Interviewer: The target is a bacterial PIN domain-containing protein: MPGSVSGPAVLDASAVLAWLRAEPGAEVVETYLDAAVLSAVNLSEVYQKLAQRGVDADRTLRQLRTLGIRAEPVTAADAVTAATLWPATRAAGLSLGDRCCLALATRLDGPAITADTAWTALDVGVTVVPIR

The starting antibody Fv, numbered sequentially along each chain, is: VH: EVQLQESGPSLVKPSQTLSLTCSVTGDSVLGKHWSWIRKFPGNKLEYMGYITMIGVTVYHPSLKSRISITRDTSKNQYYLQLNSVTTEDTATYYCASRSGKVWGAGTTVTVSS VL: DIVLTQSPATLSVTPGDSVSLSCRASQSISFYLHWYQQKSHESPRLLIKYATQSLSGIPSRFSGSGSGTDFTLSINSVETEDFGMYFCQQAPLRIRTFGGGTKLEIK

In silico complex, binder last:
């Protein structure tokens, strides 16, 4: 059930893009949109992917904020948490951005929402919700 | 406050193209995913399709060969085009946000000779 | 395709009665079920999202329950303003489908 965790849902870039692109799993992302958060690093990744396809990334990100998706800064504590996640995540190839998403989910005590099913097998100390 | 208003013809002849406009106020047409839904005589609702915030379209499979959903940022509008209509396309047409939280008032379209 | 079967088709009640409207899905849809109200001459209004979550401004007498294939909209103490059509909608697919509706009418 969507209400089993206490903190806001933390979306990674793949989840946001899946919703914007109407990819499989977009409907799972839709359940979290009202109060979702996004790490500033994942915001950078979303911006980059949109701009690469000729989408007006500035406008799109403003509209995501209007929908209630907040960008959260990467704190020094988050950066350390992301570094401590490297041993558990390196074999699955999680990027620094992925680990920043997980670090934010840890700090906010909320689920991490992702299109990458490889996260579900990892012992990363937060609930991971695969969208597909 | 987001408001939606449908506009277009109330009568269309068979084999013609039905064209409807949804005017969006209180938000950008790029601010949400936007849907078209219709209600047939007899109170049956059909979800026709939607356009995402970045312009990707998704259509009901039974309509895919004849439906088009588009938008115009400068007019803050999005559109429904339904080709080759028959009397079975007679319905009240609604624009709505994908979430279902905001709906237009609806416009009734009759397809008849 | 997911078929939603609503029952009963018509429910005749006196104001003050408490009622339950049923929506059954042809296959499991987990909690991905929405309820809409449509009064005469109005557009649909979203009452309940994701089986149980009431929208802001919806009177507390409306509640949703169920998961999987069986879902219920309950109205505790029907008021005269509640008469009209009620539709369920499945949401786990990109193209959603609606149930056939239940008409709530005055006895």
């Amino acid at each position: 059930m969507p209400g089993s965790v206490s903190g806001p849902a933390v979306l990674d870039a793949s989840a946001v893009l899946a919703w914007l692109r109407a990819e499989p799993g977009a409907e799972v992302v839709e359940t979290y949109l009202d109060a979702a958060v996004l790490s500033a690093v994942n915001l950078s990744e979303v911006y980059q992917k949109l701009a690469q396809r000729g989408v007006d990334a500035d406008r799109t990100l403003r509209q995501l904020r209007t929908l209630g998706i907040r960008a959260e800064p990467v704190t020094a504590a988050d950066a350390v948490t992301a570094a401590t996640l490297w041993p558990a995540t390196r074999a699955a190839g999680l990027s620094l951005g992925d680990r920043c998403c997980l670090a934010l989910a840890t700090r906010l005590d909320g689920p991490a929402i992702t299109a990458d099913t490889a996260w579900t097998a990892l012992d990363v100390g937060v609930t991971v919700v695969p969208i597909r | 406050e987001v408001q939606l208003q449908e506009s277009g013809p109330s009568l269309v002849k068979p084999s013609q193209t039905l064209s409807l406009t949804c005017s969006v106020t209180g938000d950008s047409v790029l601010g949400k995913h936007w849907s078209w839904i219709r209600k047939f005589p007899g109170n049956k609702l059909e979800y026709m399709g939607y356009i995402t915030m970045i312009g990707v379209t998704v259509y009901h499979p039974s309509l895919k060969s004849r439906i088009s959903i588009t938008r115009d940022t400068s007019k803050n509008q999005y559109y429904l085009q339904l080709n080759s209509v028959t009397t079975e396309d007679t319905a009240t047409y609604y624009c709505a946000s994908r979430s279902g939280k905001v709906w237009g008032a609806g416009t009734t379209v009759t397809v008849s000779s | 395709d997911i078929v939603l079967t609503q029952s009963p088709a018509t429910l005749s009640v006196t104001p003050g009665d408490s009622v339950s409207l049923s929506c059954r899905a042809s296959q499991s849809i987990s909690f991905y079920l929405h309820w809409y109200q449509q009064k005469s001459h109005e557009s649909p209004r979203l009452l309940i999202k994701y089986a149980t979550q009431s929208l802001s401004g919806i009177p507390s007498r409306f509640s949703g329950s169920g998961s999987g294939t069986d879902f219920t909209l309950s109205i505790n103490s029907v008021e005269t303003e509640d008469f009209g059509m009620y539709f369920c909608q499945q949401a786990p697919l990109r193209i959603r489908t609606f149930g056939g509706g239940t008409k709530l009418e005055i006895k």

Designer: Every structure and binding effect here is predicted, not measured.

Interviewer: Say we make heavy-chain L30F and T52V with light-chain F31I and Y32F. Gain, loss or no real change?

Designer: A large predicted loss. Heavy-chain T52 hydrogen-bonds to the backbone of target L20, which valine cannot do without a hydroxyl. Light-chain I31 loses target P2, and salt bridges from light-chain K49 and R96 to target D34 and E30 disappear. No single mutation can be blamed, and the start remains the working design.

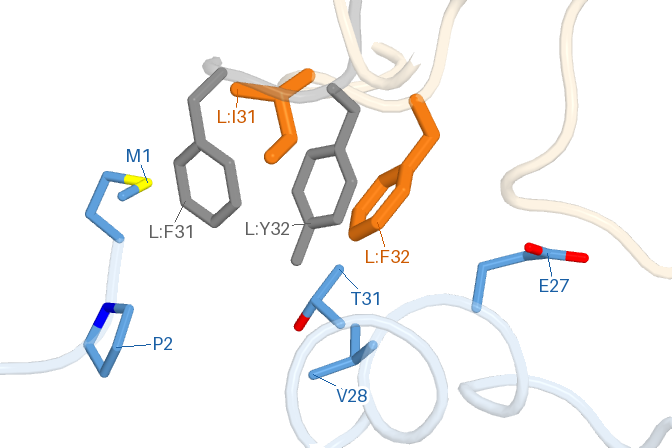
Light-chain Y32F and F31I near target P2, E27, V28 and T31, with old side chains gray, new ones orange and target residues blue. In every panel, a dashed line is a polar contact in that particular model; the text counts only contacts that most of the models share.

Interviewer: What would you expect light-chain Y32K to do to binding?

Designer: Probably weaken it greatly. This CDR-L1 tyrosine rests against target V28 and T31. Lysine trades them for a salt bridge with target E27, which may not repay the cost of shielding a charge from water.

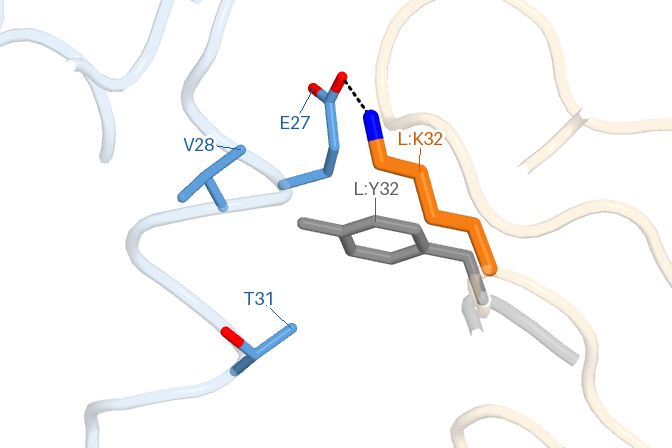
Light-chain Y32K with target E27, V28 and T31.

Interviewer: Does heavy-chain R98S tend to improve or spoil binding?

Designer: It tends to spoil it badly in the predictions. The CDR-H3 arginine lies against target E30 and pairs with its charge. Serine, short and neutral, makes no lasting contact, so reach and positive charge both seem to matter.

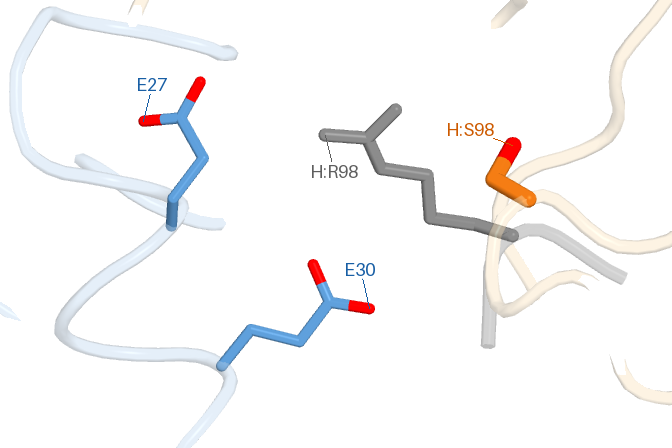
Heavy-chain R98S with target E27 and E30.

Interviewer: Do heavy-chain G31N and T52W with light-chain F31M and K49H improve binding, or are they a liability?

Designer: They're a serious predicted liability. No reliable bound arrangement emerges, so the new contacts are unknown. Tryptophan might crowd target L20, and histidine would be a poor substitute for lysine opposite target D34, but those are guesses.

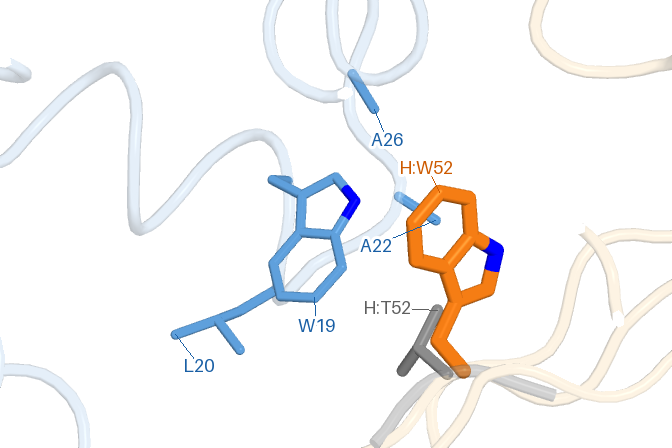
Heavy-chain T52W with target W19, L20 and A22.

Interviewer: Say we put in light-chain Y32M. Gain, loss or no real change?

Designer: A predicted gain, and it enters the working design. Methionine leaves target V28 and T31 to lie along E27, while neighboring light-chain F31 picks up target T31. Lysine also reaches E27, so the advantage may come from being flexible yet uncharged.

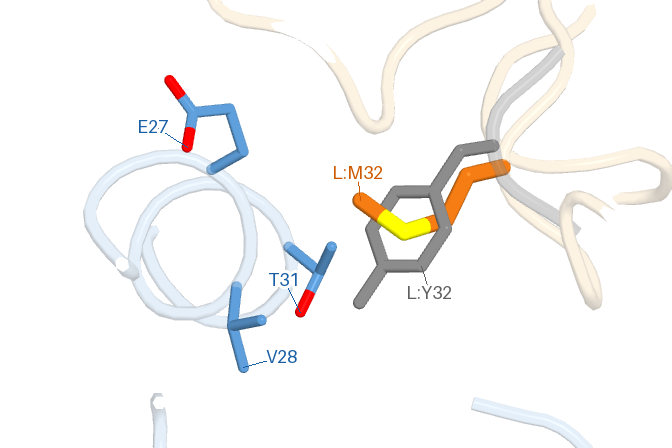
Light-chain Y32M with target E27, V28 and T31.

Interviewer: What should heavy-chain Y50S do?

Designer: Probably weaken binding sharply. The CDR-H2 tyrosine sits against target A22, and serine falls short. Heavy-chain R98 and K101 also lose their salt bridges to target E30 and D34, suggesting that the ring helps position the wider interface.

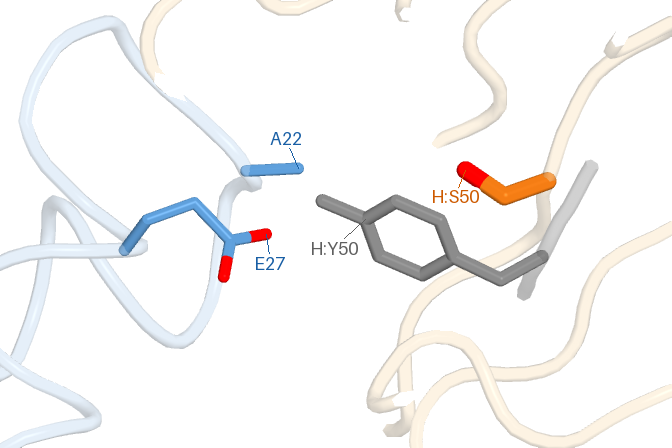
Heavy-chain Y50S with target A22 and E27.

Interviewer: Do heavy-chain L30V, G31F and Y50H with light-chain L93V tend to improve or spoil binding?

Designer: They tend to spoil it severely, as modelled, and leave no trustworthy complex to inspect. They remove the tyrosine beside target A22 and put a bulky ring where glycine skims target Q63 and L67. Either could hurt.

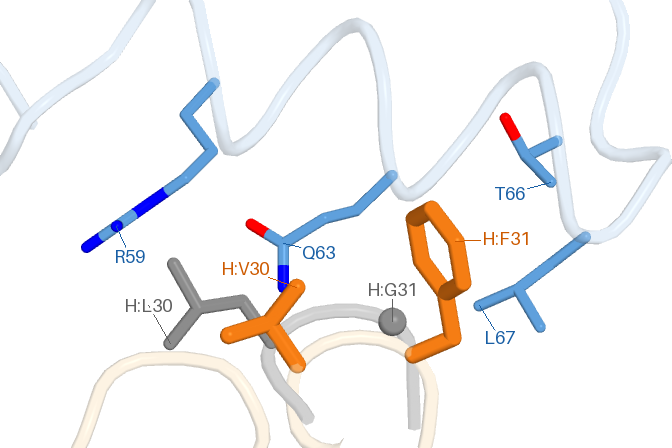
Heavy-chain G31F and L30V with target R59, Q63 and L67.

Interviewer: Does heavy-chain L30I help, or is it a liability?

Designer: Neither; it's predicted to be neutral, so leucine stays. At this CDR-H1 position isoleucine keeps target R59 and adds Q63, but more nonpolar contact with these polar residues apparently buys little.

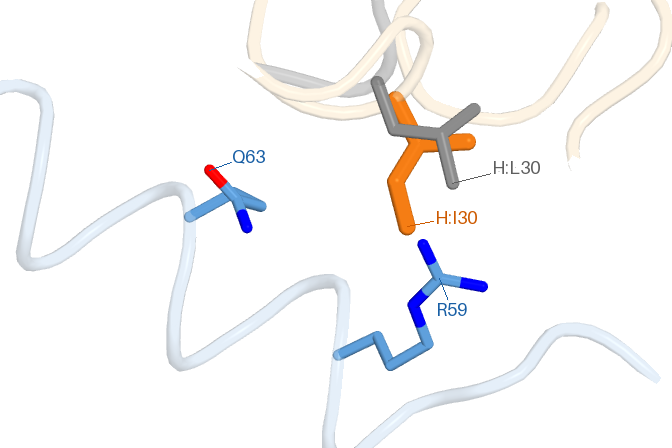
Heavy-chain L30I with target R59 and Q63.

Interviewer: And heavy-chain L30T: gain, loss or no real change?

Designer: A computed gain, which is carried forward. Threonine still touches target R59 and now hydrogen-bonds to Q63. Isoleucine is similarly branched, so the hydroxyl is the likely difference. The gain comes even though heavy-chain K101 loses target D34 and heavy-chain R71 sits near the like charge of target R59.

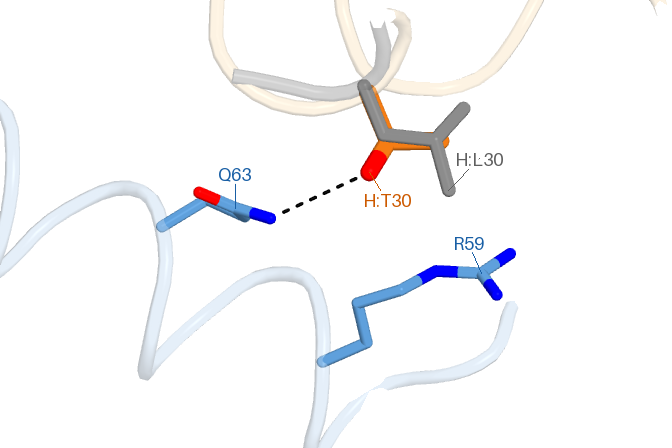
Heavy-chain L30T with target R59 and Q63.

Interviewer: What do you expect from light-chain F31H, L55I, L93Q and R94A together?

Designer: Probably stronger binding, and they all join the working design. In CDR-L3, A94 gives up arginine's hydrogen bond to the backbone of target A22 but keeps its own backbone bond to target E27. Light-chain H31 and Q93 only graze the target, and I55 has no lasting contact. Heavy-chain H33 gains a further hydrogen bond to target W19, though the contacts don't show which mutation earns the credit.

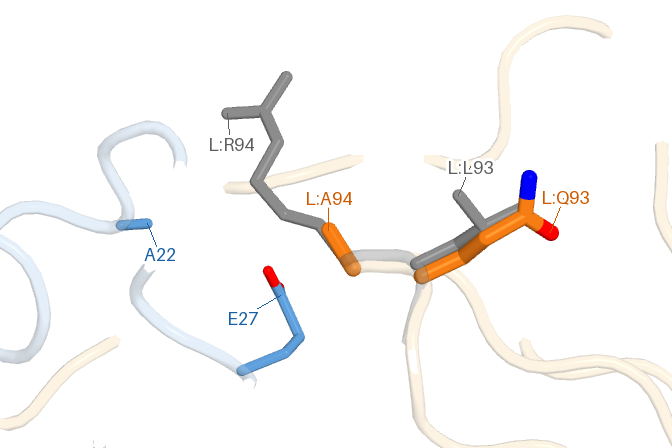
Light-chain R94A and L93Q with target A22 and E27.

Interviewer: Does light-chain Y50V tend to improve or spoil binding?

Designer: It seems to do neither in the predictions, so tyrosine stays. Valine meets target T31 just as the ring does, suggesting that a small nonpolar group suffices in this part of CDR-L2.

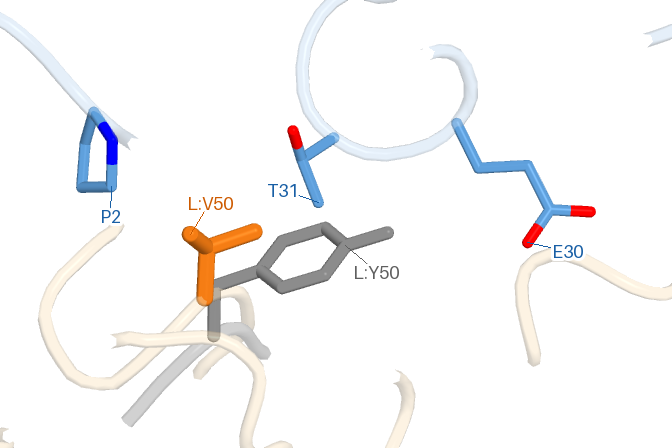
Light-chain Y50V with target E30 and T31.

Interviewer: Is heavy-chain Y50K an improvement or a liability?

Designer: A major predicted liability. The tyrosine now only brushes target A22 and E27, and lysine forms a salt bridge with E27. But heavy-chain H33 loses its added hydrogen bond to target W19, and light-chain A94 its backbone bond to target E27. The ring may matter more for supporting its neighbors than for its own contacts.

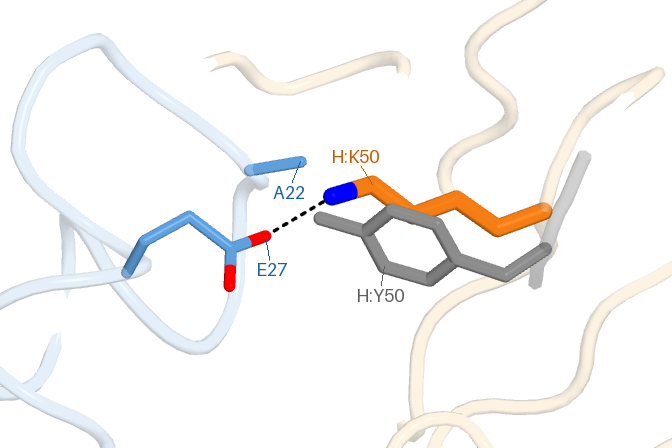
Heavy-chain Y50K with target A22 and E27.

Interviewer: Say we combine heavy-chain I54L and V56N with the light-chain reversions H31F and A94R. Gain, loss or no real change?

Designer: A predicted loss. In CDR-H2, L54 keeps target L20 but trades V55 and T60 for L50, while N56 stays against target R21. Light-chain R94 regains target A22, yet heavy-chain H33 loses the added bond to target W19, and heavy-chain R98 a salt bridge to target E27. The variant can't separate those effects.

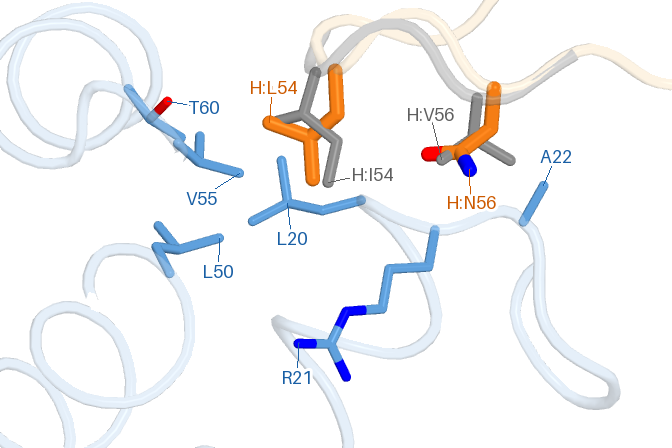
Heavy-chain I54L and V56N with target L20, R21, L50, V55 and T60.

Interviewer: What would heavy-chain S28A, G31F, I54N and V56I do?

Designer: Probably weaken binding a great deal, with no dependable structure to read. Alanine cannot keep serine's hydrogen bond to target Q63, and asparagine brings a polar group to a spot beside target L20 and V55. Both are plausible costs, as is the bulk of phenylalanine.

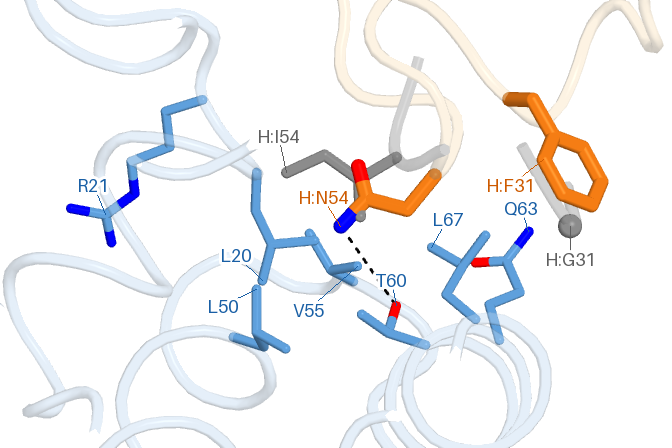
Heavy-chain I54N and G31F with target L20, V55, Q63 and L67.

Interviewer: Do heavy-chain T30A, K32Y, M53I and I54Y tend to improve or spoil binding?

Designer: They tend to spoil it badly in the model. Heavy-chain Y54 spreads across the surface and hydrogen-bonds to target R53, and heavy-chain Y32 meets target L67. However, A30 loses the hydrogen bond to target Q63. And where M53 spans target W19, L20, Q63, L64 and L67, the shorter isoleucine reaches only W19 and L20. Those losses may outweigh the additions.

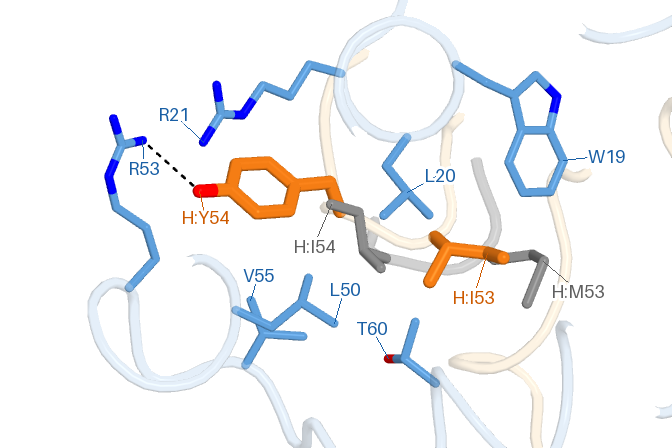
Heavy-chain I54Y and M53I with target W19, L20, R53 and V55.

Interviewer: Does heavy-chain Y50I improve binding, or is it a liability?

Designer: It's a large predicted liability. Isoleucine only grazes target A22. Heavy-chain H33 again loses its added bond to target W19, and salt bridges from heavy-chain R98 and light-chain K49 to target E30 and D34 break. Being nonpolar apparently isn't enough to replace this tyrosine.

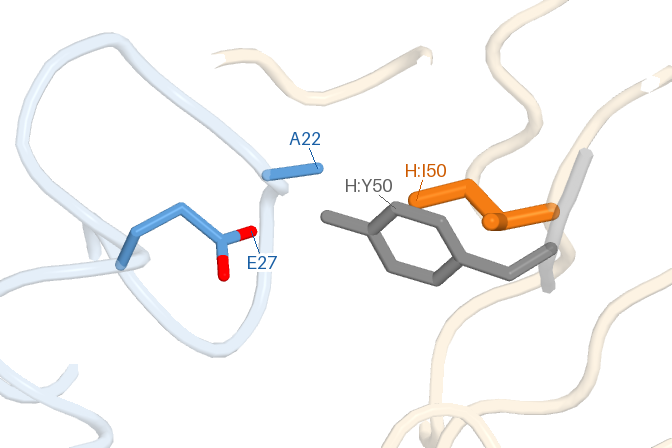
Heavy-chain Y50I with target A22 and E27.

Interviewer: Which design comes out best overall?

Designer: The one with heavy-chain L30T and light-chain F31H, Y32M, L55I, L93Q and R94A, predicted to bind far better than the start: VH: EVQLQESGPSLVKPSQTLSLTCSVTGDSVTGKHWSWIRKFPGNKLEYMGYITMIGVTVYHPSLKSRISITRDTSKNQYYLQLNSVTTEDTATYYCASRSGKVWGAGTTVTVSS VL: DIVLTQSPATLSVTPGDSVSLSCRASQSISHMLHWYQQKSHESPRLLIKYATQSISGIPSRFSGSGSGTDFTLSINSVETEDFGMYFCQQAPQAIRTFGGGTKLEIK

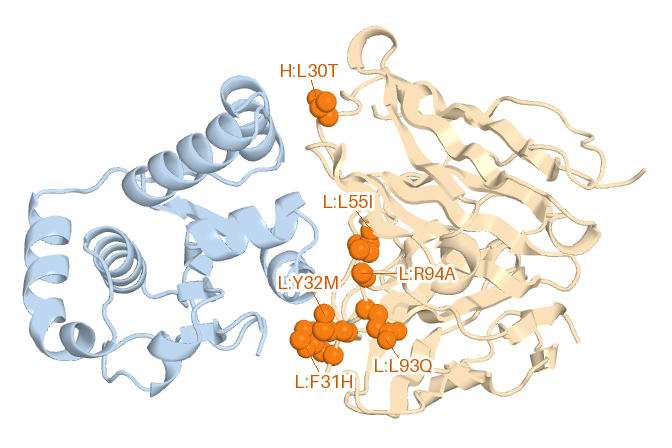
The final complex, with the target pale blue, the binder pale orange and side chains that differ from the start as orange spheres.

Interviewer: What does this target want from a binder?

Designer: The predictions favor nonpolar side chains, heavy-chain M53 and I54, over the patch around target W19 and L20, with heavy-chain H33 and T52 hydrogen-bonding to the backbone there. Target Q63 suits small hydroxyl-bearing partners, heavy-chain S28 and T30. The acidic E27, E30 and D34 are met by positive residues, notably heavy-chain R98, along with light-chain R96 and K49. Light-chain position 32 does best with uncharged methionine, and heavy-chain position 50 with tyrosine.

They disfavor lysine at either of those positions, even with a salt bridge to target E27, and serine in place of heavy-chain R98. Replacing heavy-chain G31, T52, M53 or I54 also looks risky, though that evidence comes only from combined mutations.